# Mutating a nanobody against ferrous iron transport protein A

The target is ferrous iron transport protein A from Eubacteriales: MQTSLFSLNQLAIGQKAQIVNVEALGPLMPRMLDLGAINGTPIEALHRSPTGDPTAYFIRGTVIALRQEDAQKIVIQSFLP

The starting nanobody, numbered sequentially rather than by an antibody scheme, is: QVQLQESGGGLVQAGGSLRLSCAASGNISSISGMGWYRQAPGKEREFVAGIVNKYTVYADSVKGRFTISRDNAKNTVYLQMNSLKPEDTAVYYCAADDPKLRKQYWGQGTQVTVSS

In silico complex, binder last:
Amino acid sequence: MQTSLFSLNQLAIGQKAQIVNVEALGPLMPRMLDLGAINGTPIEALHRSPTGDPTAYFIRGTVIALRQEDAQKIVIQSFLP
Amino acid sequence: QVQLQESGGGLVQAGGSLRLSCAASGNISSISGMGWYRQAPGKEREFVAGIVNKYTVYADSVKGRFTISRDNAKNTVYLQMNSLKPEDTAVYYCAADDPKLRKQYWGQGTQVTVSS
């Protein structure tokens, strides 16, 4: 079964996916890799702030907030139903 | 609903270059990621390269040799394949992802053959 590729900011609240890579983050890439944001790492969109940005994501037991401008640079994959 | 048409495959000597094209048509408004996969005889289909918006992803085996790009006006993705090796011989498939409709579309494939 093949997986769909899209950007993290397109992940609906409550949905889960796997990280493909974070190479486009530039200066933030080392921090994300240190958090374990590597190929295959699960990630879930938890909730969006009241102003609509940033969005909280769950990754490896940690909650992180990412603005859309950063989330759109993270490539993810998920299985389609 | 979405049609993908690959072109640009062929026979090339090792060290040569080819440029593949994949044109998308139909109900493409919610297409997000597009990419290339390949399948050599007797092997499973493997990911080669993908593009989501302007951000690109490559399999380790092709990094530095292949470049994916996208022309949004033509709804076409390209795969520039340089420094080709016999190991790159495969049928190359284009795929497009629609996260809104939760569907993935595939092209028919184009043969790339790299002779030594």

All structures and binding outcomes here are computed predictions, with no experimental measurements behind them.

1. Engineered into the starting nanobody, our first reference, the V57L mutation is predicted to preserve binding. Val57 in CDR2 rests against the target's Val20 and Val75. Leucine keeps Val20 and trades Val75 for Leu5, while the binder's Ser32 picks up contact with target Phe6. One hydrophobic contact seems to substitute for another, and the reference keeps valine.

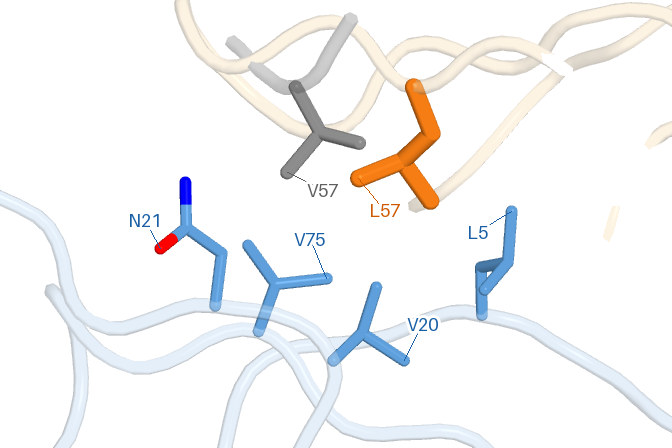
V57L is shown with the old side chain in gray, the new one in orange, and target Leu5, Val20, Asn21 and Val75 in blue. The close-ups each come from a single predicted structure, whose polar contacts are dashed; the description keeps to bonds found in a majority of the models.

2. For D97L, binding is expected to fall. Asp97 in CDR3 lies against the target's Ser4 and hydrogen-bonds both to that residue and to the backbone of Leu5. The mutant has no reliable modelled arrangement, but a leucine side chain cannot make these bonds, which plausibly accounts for the loss. Asp97 stays.

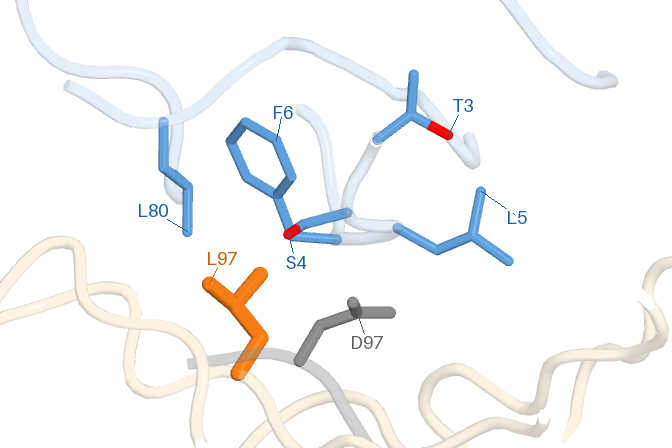
D97L is shown with target Thr3, Ser4, Leu5, Phe6 and Leu80.

3. Introducing V57Y is predicted to lower binding. It is uncertain how this design sits on the target, so nothing firm can be said about what replaces valine's contacts with target Val20 and Val75. Since leucine is tolerated here, the patch may accept a modest aliphatic group more readily than a large ring with a polar tip. The mutation is dropped.

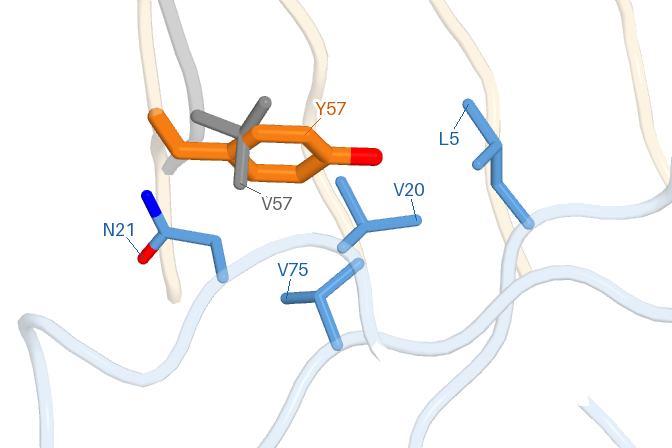
V57Y appears beside target Leu5, Val20, Asn21 and Val75.

4. With G33W on the binder, computed affinity decreases relative to the reference. Gly33 in CDR1 forms a main-chain hydrogen bond with the backbone of target Leu5. Having no side chain lets glycine approach another chain closely, and tryptophan probably crowds that approach, although no dependable structure confirms a clash. Glycine is retained.

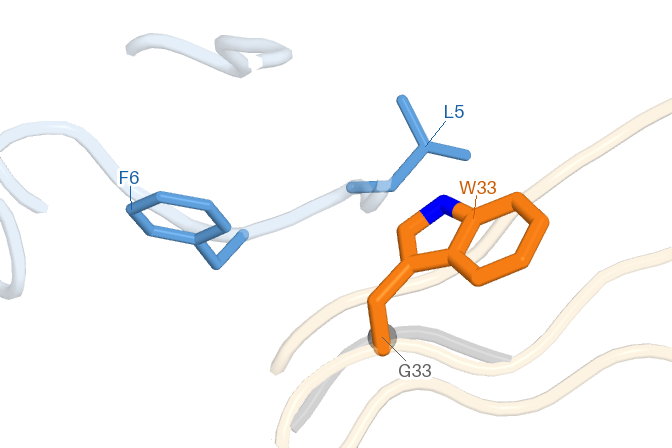
G33W is laid onto the reference pose, with target Leu5 and Phe6.

5. Binding is next evaluated for T56D, which hurts it in the prediction. Thr56 in CDR2 only grazes the target's Asn21, and the aspartate design cannot be placed with confidence. The contacts do not explain this result; the added charge or a change in loop shape might be responsible. The reference is unchanged.

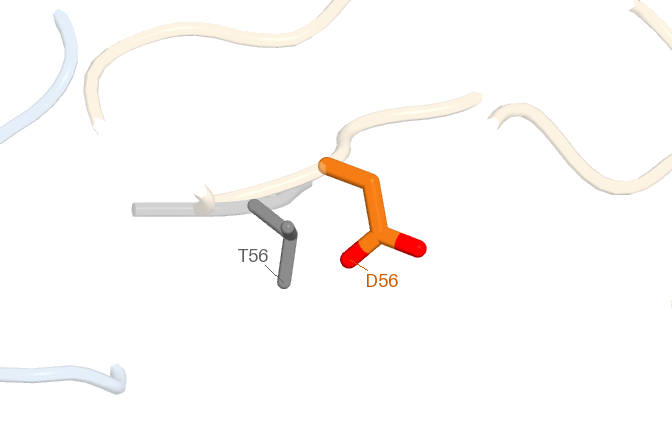
T56D is shown with no target residue close enough to be drawn.

6. The predicted effect of S32N is favorable for binding. Ser32 in CDR1 hydrogen-bonds to the target's Gln10, whereas asparagine lies against Phe6 and bonds to both the side chain and backbone of Ser7. The longer amide, able to donate and accept hydrogen bonds, appears well matched to this strand. Elsewhere, binder Asn53 gains a bond to the backbone of target Gln72. This design becomes the reference.

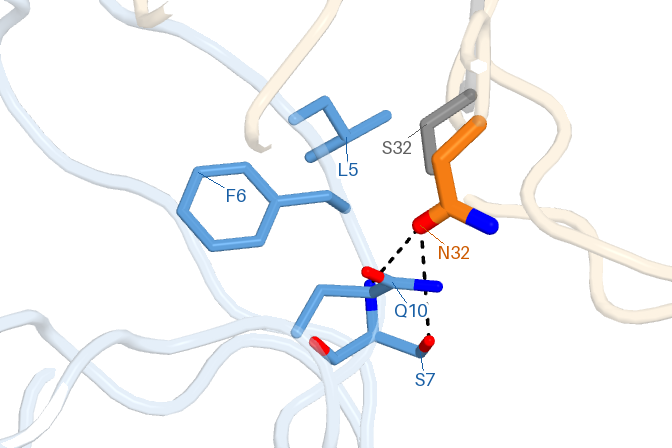
S32N is shown with target Leu5, Phe6, Ser7 and Gln10.

7. Built into the new reference, the K103R mutation preserves modelled binding. Lys103 in CDR3 makes only glancing contact with the target's Leu80, and arginine does the same. Exchanging one long, positive side chain for another at the rim apparently changes little that the target encounters. The mutation is not carried forward.

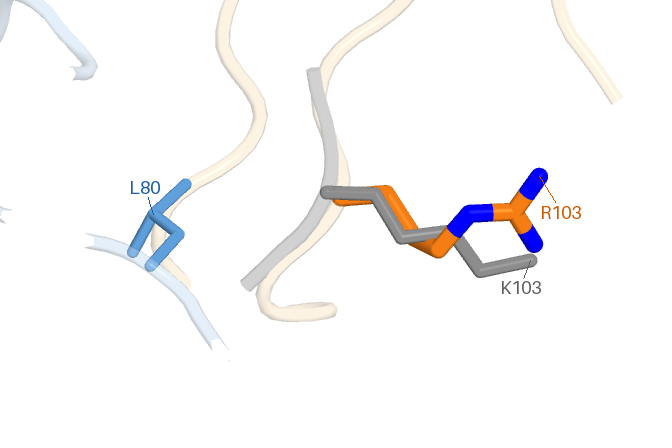
K103R appears beside target Leu80.

8. For Q104Y, the expectation is that binding falls. Gln104 in CDR3 hydrogen-bonds to the backbone of target Thr3. Tyrosine gives up that bond and leans on Ser4 and Leu80, while binder Asp97 gains contact with target Phe6. The added packing seems not to repay the loss of a well-placed polar group, so more contact need not mean a better design. Gln104 stays.

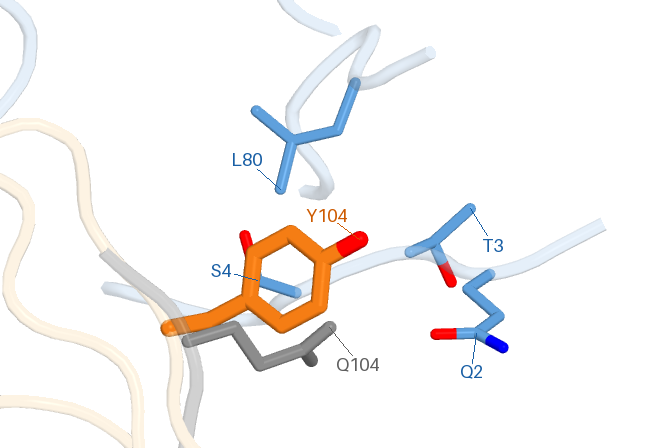
Q104Y is shown with target Gln2, Thr3, Ser4 and Leu80.

9. Introducing D98M leaves predicted binding intact. Neither residue at this CDR3 position touches the target consistently. Nearby, the binder's Asn32 and Lys100 gain contact with target Gln10, while its Gly33 loses the backbone bond to target Leu5. These indirect shifts may offset one another, and the reference keeps Asp98.

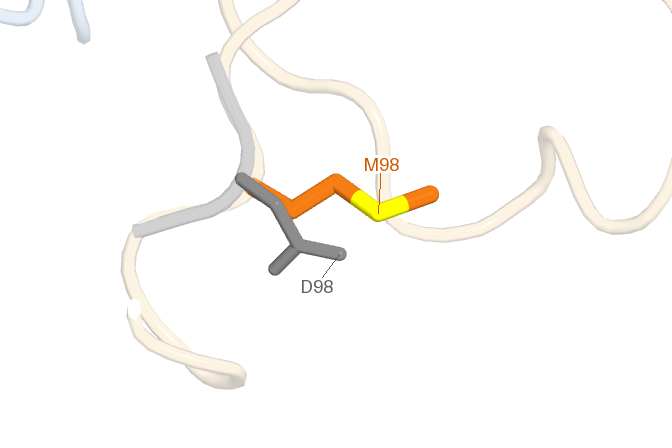
D98M is shown with no target residue near enough to appear.

10. With N32Y and Q104T together, computed affinity drops far below that of the reference. The pair removes Asn32, which engages target Phe6 and Ser7, and Gln104, which bonds to the backbone of target Thr3. No trustworthy complex emerges. Losing both amides is a plausible cause, but the damage cannot be apportioned between the mutations. Both are discarded.

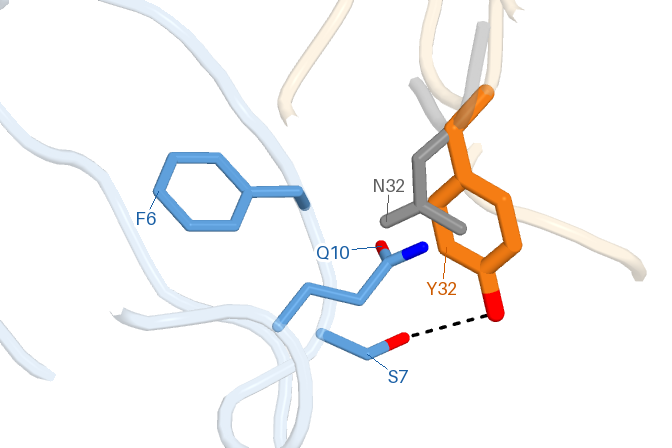
N32Y is shown with target Phe6, Ser7 and Gln10.

11. When G33Y is evaluated, it badly hurts predicted binding. The reference's Gly33 sits backbone to backbone with target Leu5, while the position of the tyrosine design remains unresolved. Together with the tryptophan result, this suggests that there is too little room here for an aromatic ring. Glycine again stays.

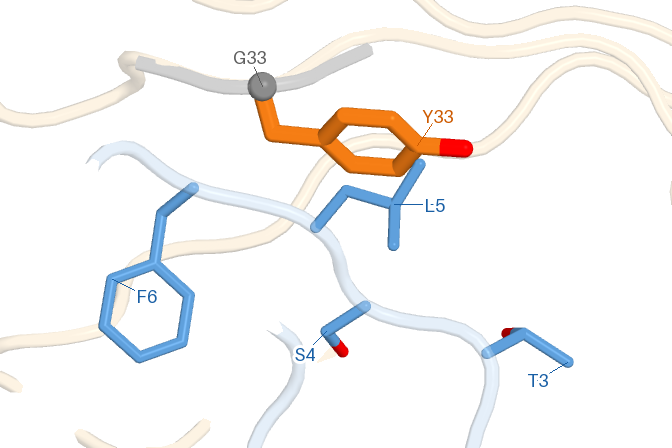
G33Y appears with target Thr3, Ser4, Leu5 and Phe6.

12. The computed effect of V52N is strongly unfavorable for binding. Val52 in CDR2 nestles among the target's Leu5, Phe6, Ser7 and Val75. Asparagine is similar in size but polar, and burying an amide without hydrogen-bond partners is costly. That explanation is an inference, since the mutant yields no reliable bound structure. Val52 is kept.

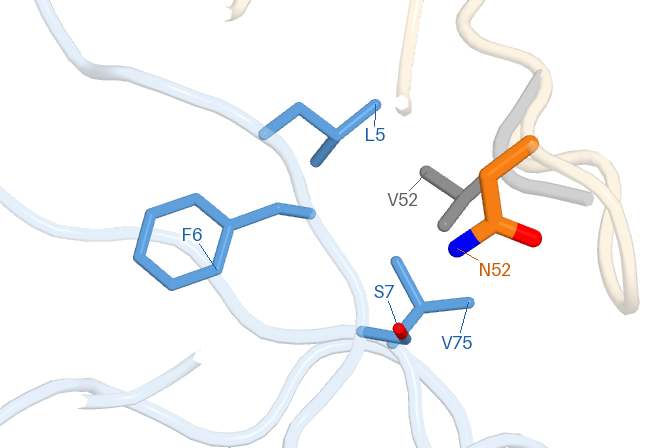
V52N is laid onto the reference pose, with target Leu5, Phe6, Ser7 and Val75.

13. Engineered together into the reference's CDR3, D97N and K100R are predicted to tighten binding greatly. Asn97 keeps the bond to the target's Leu5 backbone, loses the one to Ser4, and rests against Ser4 and Leu80 instead of Ser4 and Leu5. Position 100 has no lasting target contact with either side chain. Elsewhere, binder Arg102 gains a bond to target Gln15, Gln104 moves its bond from the target's Thr3 backbone to Ser4, Asn32 reaches target Gln10, and Gly33 loses its bond to target Leu5. A neutral amide at 97 may encourage this rearrangement, but neither mutation is tested alone, so the credit belongs to the pair. Both enter the reference.

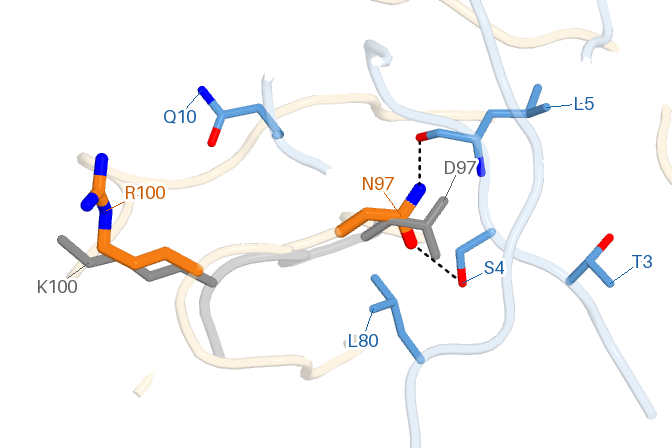
D97N and K100R are shown with target Thr3, Ser4, Leu5, Gln10 and Leu80.

14. For Y55R, binding is expected to fall sharply. Tyr55 in CDR2 lies across the target's Ala24, Lys73 and Val75. Arginine would bring a positive charge to a largely nonpolar patch beside a lysine, which may be the difficulty, though the modelled complex is too uncertain to show it. The mutation is set aside.

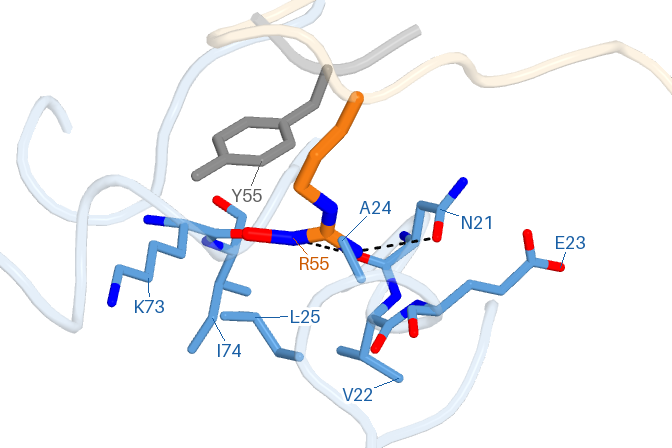
Y55R is shown with target Asn21, Val22, Glu23, Ala24, Leu25, Lys73 and Ile74.

15. Introducing Y55T raises predicted binding. Threonine keeps tyrosine's contact with target Val75 and lets go of Ala24 and Lys73. The contacts alone do not explain why a smaller footprint helps. Read alongside the arginine result, it suggests that a compact, uncharged residue fits here more comfortably than a long or bulky one. Y55T joins the reference.

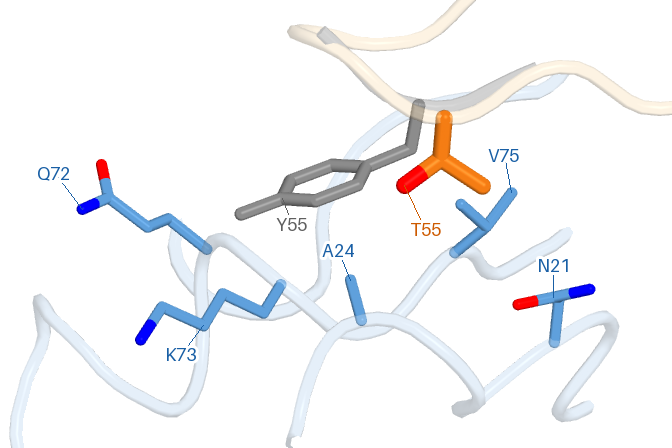
Y55T appears with target Asn21, Ala24, Gln72, Lys73 and Val75.

16. With R102P on the binder, modelled affinity decreases steeply. Arg102 in CDR3 hydrogen-bonds to the target's Gln15. Proline cannot supply that bond and also restricts the backbone, so it could distort the loop. Without a dependable structure for the mutant, these possible causes cannot be separated. Arg102 remains.

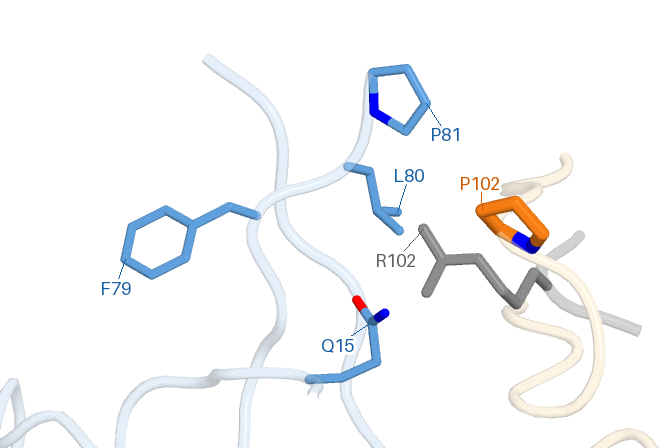
R102P is shown with target Gln15, Phe79, Leu80 and Pro81.

17. Evaluated as a pair, G33S and K103R severely hurt predicted binding. In the reference, Gly33 now only brushes target Leu5, and Lys103 skims target Leu80 and Pro81; the mutant's contacts are uncertain. Because K103R alone is neutral in an earlier reference, suspicion falls on G33S. Even a small side chain may crowd this spot or disturb a backbone shape that suits glycine. Neither mutation is kept.

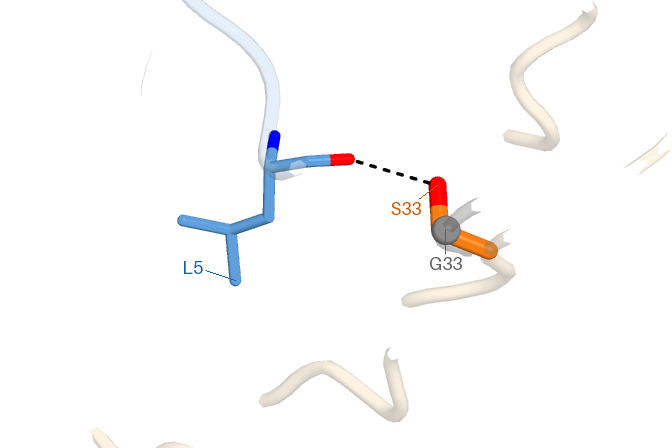
G33S appears beside target Leu5.

18. The predicted effect of P99S is highly unfavorable for binding. Pro99 in CDR3 presses against the target's Phe6 and Gln10, and the serine design finds no convincing placement. Serine offers less nonpolar surface and more flexibility, so it probably weakens both the packing and the loop's shape. The reference keeps proline.

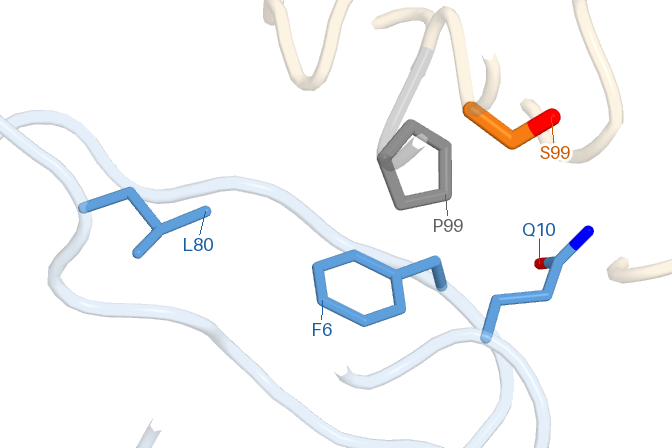
P99S is shown with target Phe6, Gln10 and Leu80.

The best design overall carries S32N, Y55T, D97N and K100R, and is predicted to bind far better than the start, with a confidently modelled interface: QVQLQESGGGLVQAGGSLRLSCAASGNISSINGMGWYRQAPGKEREFVAGIVNKTTVYADSVKGRFTISRDNAKNTVYLQMNSLKPEDTAVYYCAANDPRLRKQYWGQGTQVTVSS

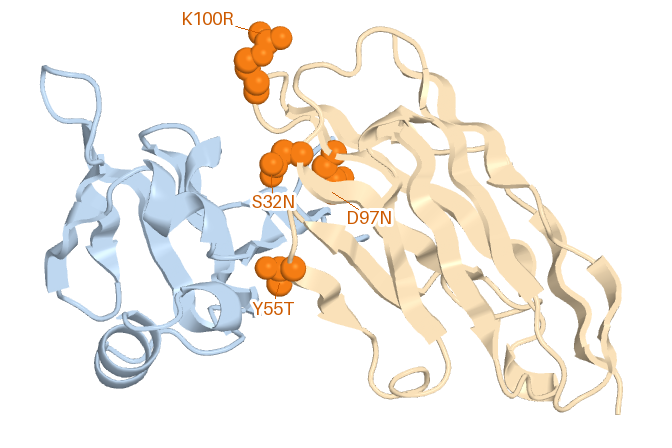
The whole final complex shows the target in pale blue, the binder in pale orange, and the side chains that differ from the start as orange spheres.

The predictions favor a binder that lines the target's Ser4 to Ser7 strand with neutral amides: Asn32 bonding to Ser7, Asn97 (tested only alongside Arg100) to the Leu5 backbone, and Gln104 to Ser4. Around these, binder Arg102 reaches target Gln15, while Tyr37 and Asn53 bond to the target's backbone at Thr3 and Gln72, respectively.

They also favor nonpolar cover for the target's Leu5, Phe6, Val20 and Val75, supplied by the binder's Phe47, Val52, Pro99 and a modest aliphatic residue at 57, with a compact threonine at 55. Position 33 is best left as glycine, whereas 98 and 103 each tolerate the single mutation tried. The changes to avoid, by these predictions, are aromatic rings at 33, 57 or 104, arginine at 55, aspartate at 56, leucine at 97, proline at 102, and polar replacements for Val52 or Pro99.